# Redesigning a minibinder against a Bacillota glyoxalase family protein

The surface this binder covers, on a glyoxalase family protein from Bacillota, is a stretch of β-strands and neighboring loops where hydrophobic side chains lie among charged ones.

Target sequence: MIKGIHHVAFKCETQEQYDEMIYFYHELLGFPILRKWDSGIHLDCFNSCIEIFLDGTKSVGEGCIRHFAFATDHVDEIVERVHNAGYKVSVEPIDVVMKTDPVFPIRVAFIEGPLHESIELFWEKA

Starting binder, 65 residues: SERVPTPAELEDFLRRARAQVEDLISDGADPEELAENVLDALRRAGMMVVLEPVREMLEEVVREQ

The two are predicted to dock like this:
């Protein structure tokens, strides 16, 4: 049986990218270090982890994945932190009512990671 | 304080923002309601340099629905 998403993985081509990725996810977004090895790190993302490799492999430019989303009830605070650190925010925090059945009210924002990844911050309101 | 983006930076910003707005519409957001909220959020964030280009992009997105 599937128990959930175990991780999202990134590969960095350079030490500079690697160090910046760890700064972004660990320091700015606040994910604790879970484990490290010679060519990688896992950051603790509650029931999953963020996996960052330093092994010089170029990214795979295939697939239909649009973005990934972090669940949080601190959308505005995180946006402020990434803004102040000089990272791009492509959609500022907004309230949205999804017209699903039943309706689904959320607060969301989109930020851009150091490798240009699209990241959604996603607050499920009561 | 807001830095003025280059034309290429602005185009890249708009491309990403448009894709994300379109994905929210695919998720069930009402296009006109979403567009208003996006513009309001830009104003609240003080993102005035991109406000008019984003407004124009959102008008196109809403029209396409």
């Amino acid at each position: 049986m599937i128990k959930g998403i175990h991780h999202v993985a990134f590969k960095c081509e350079t030490q500079e990218q690697y160090d910046e990725m760890i700064y972004f996810y660990h320091e700015l977004l606040g994910f604790p270090i879970l484990r490290k090895w010679d060519s990688g790190i896992h950051l603790d993302c509650f029931n999953s982890c963020i996996e960052i490799f330093l092994d010089g492999t170029k990214s795979v430019g295939e697939g239909c994945i649009r973005h990934f989303a972090f669940a949080t009830d601190h959308v505005d605070e995180i946006v402020e932190r990434v803004h102040n650190a000089g990272y791009k925010v492509s959609v500022e925090p907004i309230d949205v009512v999804m017209k699903t059945d039943p309706v689904f009210p959320i607060r969301v924002a989109f930020i851009e990671g150091p490798l240009h990844e699209s990241i959604e911050l996603f607050w499920e309101k009561a | 304080s807001e830095r003025v983006p280059t034309p290429a930076e602005l185009e890249d910003f708009l491309r990403r923002a448009r894709a994300q707005v379109e994905d929210l519409i695919s998720d069930g957001a009402d296009p006109e309601e979403l567009a208003e909220n996006v513009l309001d959020a830009l104003r609240r964030a003080g993102m005035m340099v991109v406000l008019e280009p984003v407004r124009e992009m959102l008008e196109e997105v809403v029209r396409e629905q």

The binder's first helix lays Leu24 against the target's Val108 and Phe110, with salt bridges from binder Arg16 to target Glu112 and from binder Asp23 to target Arg66. Its second helix runs along target residues Glu92 to Asp95 and also reaches target Lys99.

Every structure and every effect on binding here is a computational prediction, with nothing measured. Each candidate carries one or more changes to the binder and is compared with the baseline, the best design so far.

## A17L + A19L + A45Q

With A17L + A19L + A45Q, the modelled interface deteriorates. The two new leucines on the first helix only graze the target, as the alanines did, and binder Gln45 rests on target Glu92 much like Ala45. Binder Asp30 and Met47 gain packing, but Phe13 and Ala41 lose theirs. The added bulk seems to buy little, though no single change can be blamed.

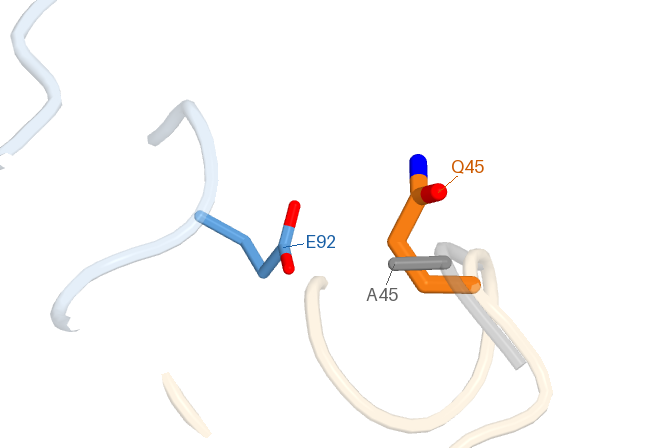
A45Q beside target Glu92, with the old side chain in gray, the new one in orange and the target's residues in blue. The close-ups each come from a single predicted structure, whose polar contacts are dashed; the text goes by what most predictions agree on, which may be fewer bonds.

## E33K + A45S

The calculation disfavors E33K + A45S. Binder Glu33, on the second helix, forms a salt bridge with target Lys99, whereas lysine brings a like charge and finds no steady partner. Binder Ser45 still packs against target Glu92. Charge reversal is the likelier cause, although it is not tested alone.

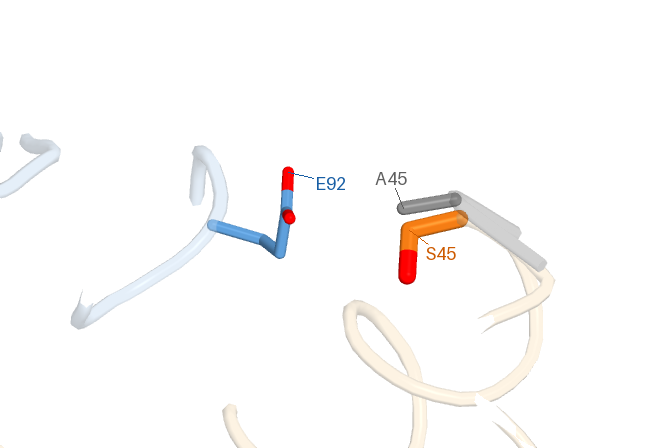
A45S next to target Glu92.

## D27I + N37W

D27I + N37W gives a large predicted loss. In the baseline, binder Asp27 lies against target Met98, while binder Asn37 packs on target Ile94 and hydrogen-bonds to the backbone of Asp95. The candidate cannot be placed reliably, so its contacts are unknown. Either the branched isoleucine or the bulky tryptophan could be hard to accommodate.

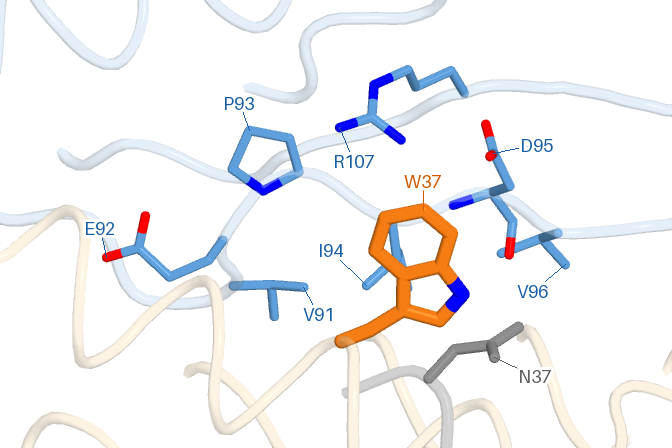
N37W laid onto the baseline's pose, near target Val91 through Val96 and Arg107.

## Q20A

The modelled interface improves with Q20A. Binder Gln20, on the first helix, hydrogen-bonds to target Ser90 and Ser118 and packs against Val91 and Phe110. Alanine keeps only the Phe110 contact, and a salt bridge appears between binder Glu22 and target Arg66.

Why might giving up hydrogen bonds help? A buried amide must shed its water and find room, and its new bonds may not repay that cost. A methyl group may simply fit better. Q20A enters the baseline.

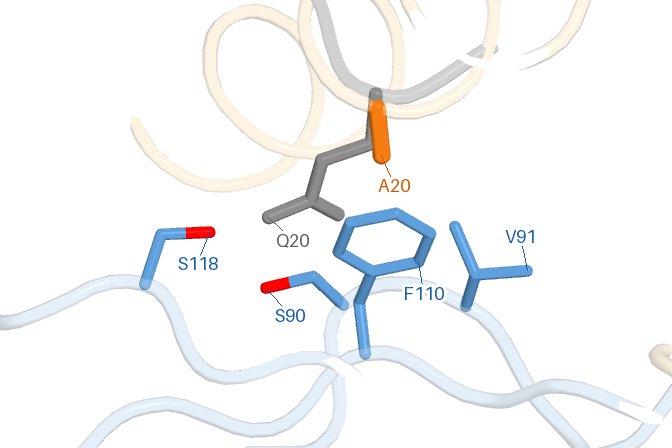
Q20A among target Ser90, Val91, Phe110 and Ser118.

## D23H + A41G

Predicted binding is reduced by D23H + A41G. Binder Asp23 makes a salt bridge to target Arg66 and a hydrogen bond to His67; histidine keeps only packing against His67. The bridge from binder Glu22 to target Arg66 also disappears. On the second helix, Gly41 lacks the methyl group that rested on target Glu92, and glycine tends to destabilize helices. Either change could contribute.

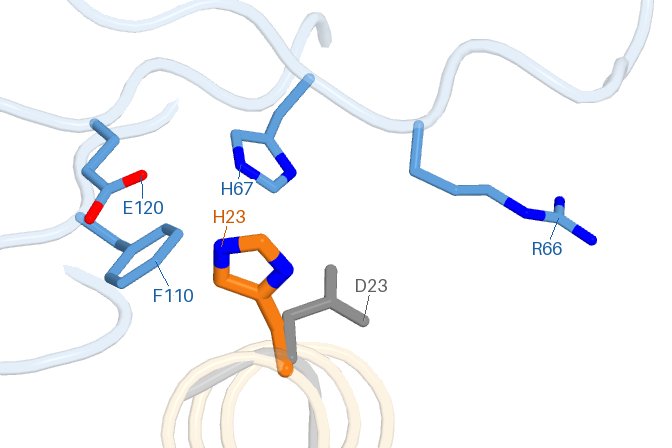
D23H with target Arg66, His67, Phe110 and Glu120.

## E22L + N37A + M47R

The candidate with E22L + N37A + M47R is expected to be a stronger binder. Binder Arg47, in the loop after the second helix, forms a salt bridge with target Glu92, which methionine only brushed. Binder Ala37 keeps the packing on target Ile94 but gives up the hydrogen bond to the Asp95 backbone, and binder Leu22 loses the bridge to target Arg66.

The new charge pair is an attractive explanation, and alanine suits a helix better than asparagine, but the credit cannot be divided. All three changes are carried forward.

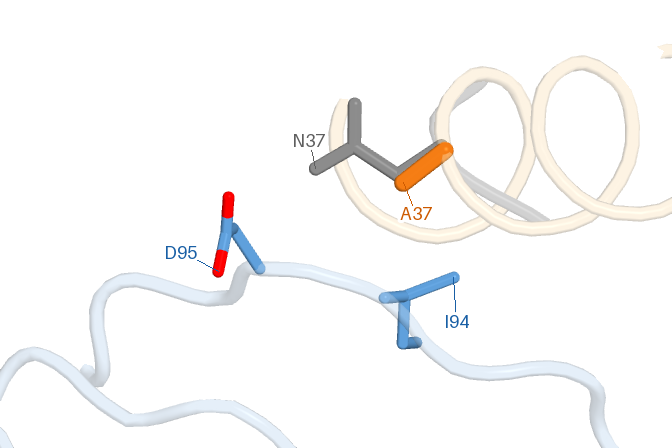
N37A beside target Ile94 and Asp95.

## F13V + A37F

F13V + A37F produces a predicted loss. On the first helix, Phe13 packs against target Ser90, while the shorter valine makes no lasting contact. Binder Phe37 sits on target Ile94, as alanine already did. Contacts do appear elsewhere, including binder Leu24 and Ala29 against target Met98, so a longer set of contacts need not mean a better design.

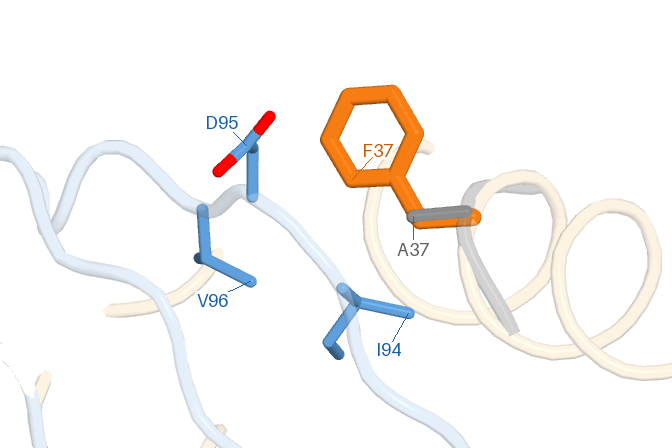
A37F near target Ile94, Asp95 and Val96.

## R16A

Predicted binding is essentially unchanged by R16A. Binder Arg16 forms a salt bridge with target Glu112 and hydrogen-bonds to the backbone of His116 and Glu117, whereas alanine merely skims target Ser90. Binder Phe13 loses its packing too.

The arginine's bonds may be worth little in water, or their loss may be offset because binder Asp12 no longer lies close to the like-charged target Glu112. The baseline keeps Arg16.

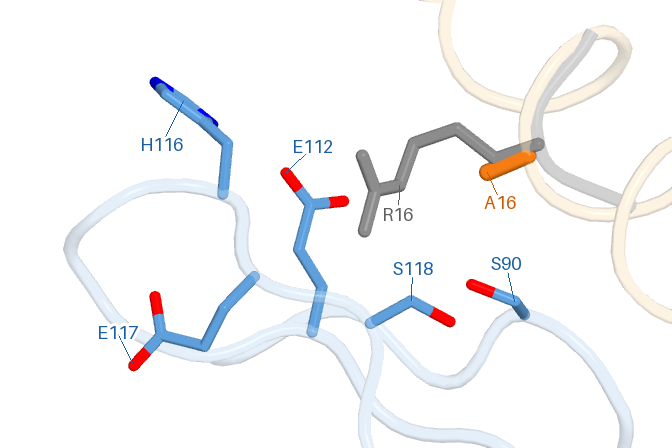
R16A with target Ser90, Glu112, His116, Glu117 and Ser118.

## F13Y + L24F + D27Q

The calculation strongly disfavors F13Y + L24F + D27Q. Binder Tyr13 and Gln27 keep their predecessors' packing, and glutamine removes a negative charge near target Glu120. Binder Phe24 extends leucine's contacts to target Val96 and Ile106, but binder Asp23 loses its hold on target His67. One reading is that the larger ring nudges the first helix out of position, though the changes are not separated.

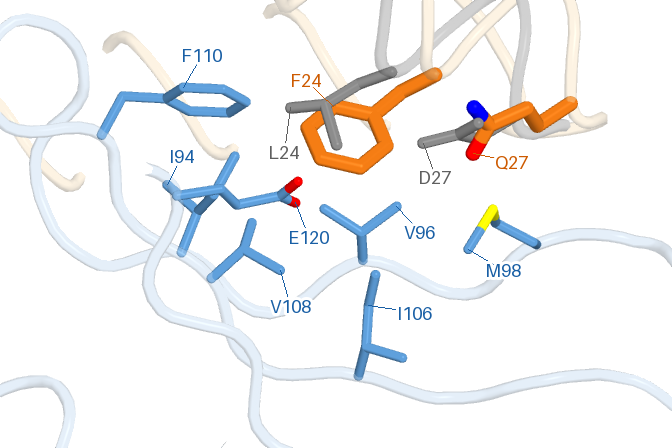
L24F and D27Q with target Ile94, Val96, Met98, Ile106, Val108, Phe110 and Glu120.

## F13L + V38W

With F13L + V38W, the modelled interface deteriorates sharply. Binder Leu13 makes only glancing contact where phenylalanine packed on target Ser90. Binder Trp38 replaces a valine that hardly reached the target; it packs on target Val91 and Ile94 and hydrogen-bonds to Glu92. Meanwhile, binder Ala41 and Ala45 both come off target Glu92, suggesting that the tryptophan may prop the second helix away.

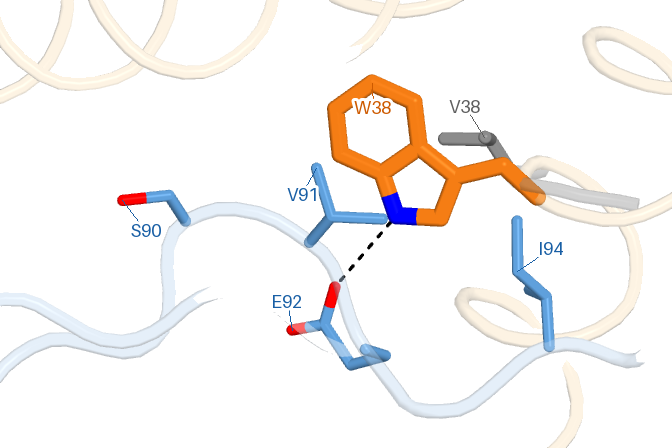
V38W beside target Ser90, Val91, Glu92 and Ile94.

## R16N + G28Y + A45Y

R16N + G28Y + A45Y is expected to be a much weaker binder, and no dependable binding arrangement emerges. In the baseline, binder Gly28 sits in the loop after the first helix and makes a backbone hydrogen bond with target Lys99. Tyrosine may not adopt the same backbone shape, or may crowd target Glu92 when it replaces binder Ala45. Since R16A is tolerated, losing the arginine's contacts is probably not the whole explanation.

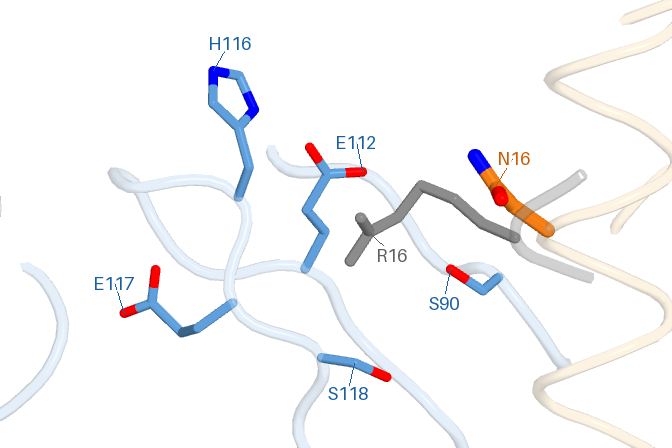
R16N laid onto the baseline's pose, with target Ser90, Glu112, His116, Glu117 and Ser118.

## F13Y + L34F

A large predicted loss follows F13Y + L34F. Binder Phe34, on the second helix, packs against target Ile94 and Val96, which leucine only grazed. Binder Ala29, Val38 and Ala41 gain packing as Ala37 loses it, and Tyr13 has less contact with target Ser90 than phenylalanine did. These shifts do not account for the size of the loss. Both candidates with F13Y fare poorly, but neither isolates it.

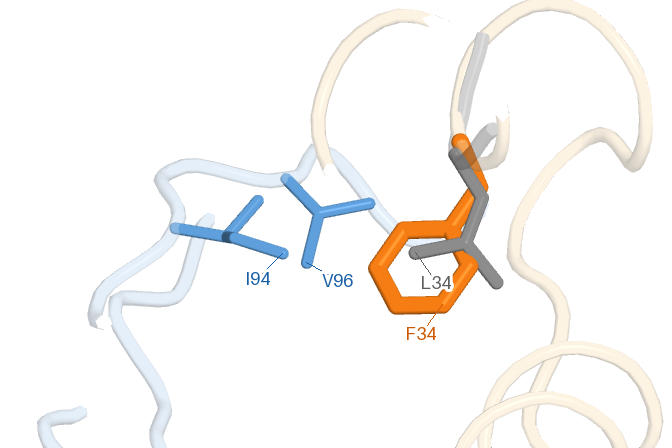
L34F against target Ile94 and Val96.

## D27F + V54T

The calculation favors D27F + V54T. Binder Asp27, at the end of the first helix, touches target Met98 and sits near the like-charged Glu120. Phenylalanine removes that charge and packs against target Met98, Thr100, Phe104 and Phe122, a largely hydrophobic patch well suited to an aromatic ring. Binder Arg16 shifts toward target Lys88, losing its bridge to Glu112, and binder Phe13 leaves target Ser90.

Position 54, on the third helix, has no steady target contact before or after, so D27F is the probable source of the gain. Both changes join the baseline.

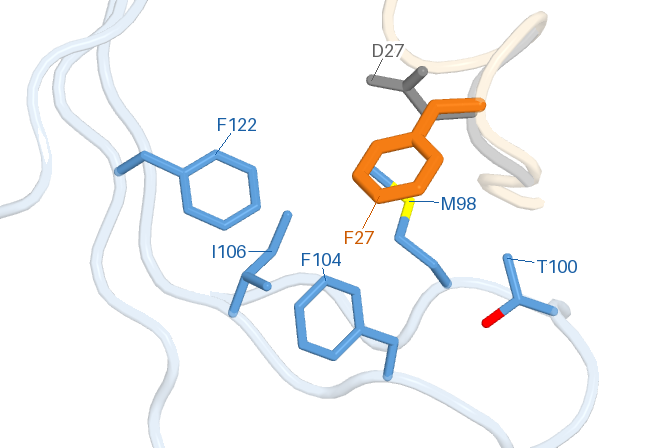
D27F among target Met98, Thr100, Phe104, Ile106 and Phe122.

## A20N + A37E

Predicted binding is reduced with A20N + A37E. Binder Asn20 restores the hydrogen bonds to target Ser90 and Ser118, and binder Arg16 regains its bridge to target Glu112. Binder Glu37 still packs on target Ile94, now placing a charge against a hydrophobic side chain. The result agrees with Q20A in suggesting that an amide at position 20 does not pay its way, although the glutamate may share the blame.

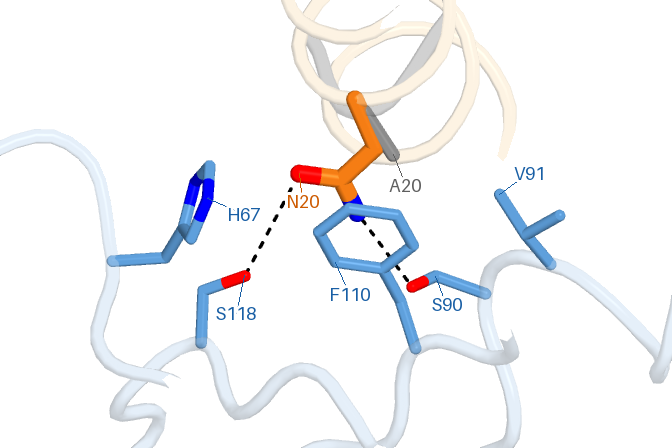
A20N with target His67, Ser90, Val91, Phe110 and Ser118.

## R16K + E33R + A41L

R16K + E33R + A41L is heavily disfavored by the calculation, and the binder's placement becomes uncertain. In the baseline, binder Arg16 hydrogen-bonds to target Ser90 and the Val89 backbone, Glu33 pairs with target Lys99, and Ala41 rests on target Glu92. Arginine at position 33 repeats the earlier charge reversal, and leucine may be too large for position 41, but both explanations are inferences.

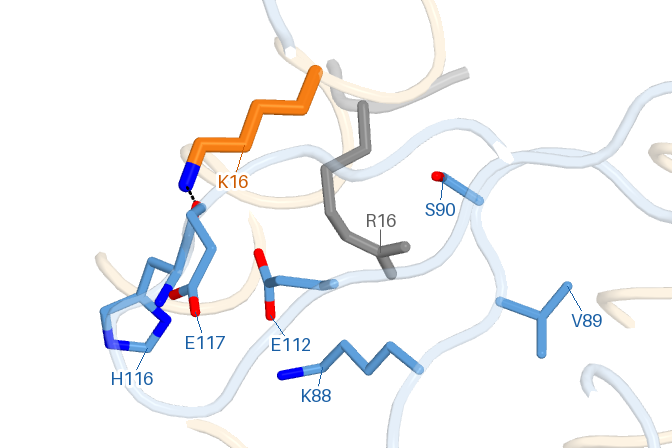
R16K near target Lys88, Val89, Ser90, Glu112, His116 and Glu117.

## F27V

F27V alone causes a large predicted loss. Binder Phe27 spans the patch from target Met98 to Phe122; with valine, no trustworthy complex is predicted. Being hydrophobic is evidently not enough. Valine probably lacks the reach, and its branching next to the backbone suits a helix poorly. The earlier candidate with isoleucine, similarly branched, also has no reliable placement.

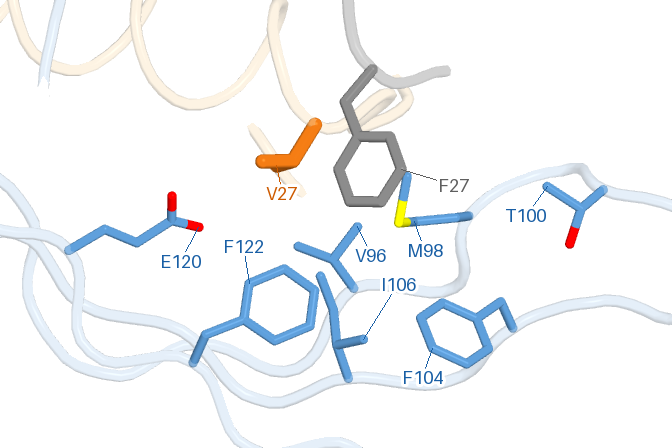
F27V with target Val96, Met98, Thr100, Phe104, Ile106, Glu120 and Phe122.

## The final design

The best design overall carries Q20A + E22L + D27F + N37A + M47R + V54T. It is predicted to be a much stronger binder than the start, and its interface is modelled with confidence.

Final sequence: SERVPTPAELEDFLRRARAAVLDLISFGADPEELAEAVLDALRRAGRMVVLEPTREMLEEVVREQ

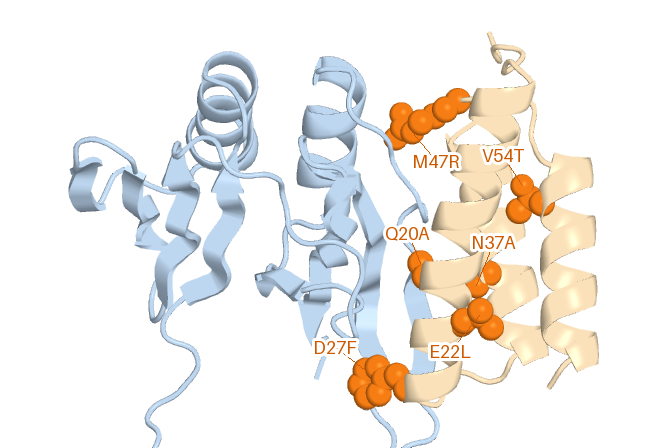
The whole final complex, with the target in pale blue, the binder in pale orange and the side chains that differ from the start as orange spheres.

## What this target wants from a binder

The predictions favor a hydrophobic center supplied by the binder's first helix: phenylalanine at 27 against target Met98, Phe104 and Phe122, leucine at 24 over target Val108 and Phe110, and a small alanine at 20 against target Phe110. Positions 20 and 27 have the firmest evidence, since each is tested alone.

Around that center, they favor complementary charges: binder Asp23 with target Arg66, binder Glu33 with target Lys99, and binder Arg47 with target Glu92 and, in the final model, Glu80. The best design also keeps Gly28 for its backbone bond and alanines at 37, 41 and 45 along target Ile94 and Glu92. Binder Arg16 appears less important than its contacts suggest.

The calculations argue against valine or isoleucine at binder position 27 and an amide at 20. More tentatively, because the changes come in groups, they disfavor a positive charge at 33, replacing Phe13, and large aromatic side chains at 24, 28 or along the second helix.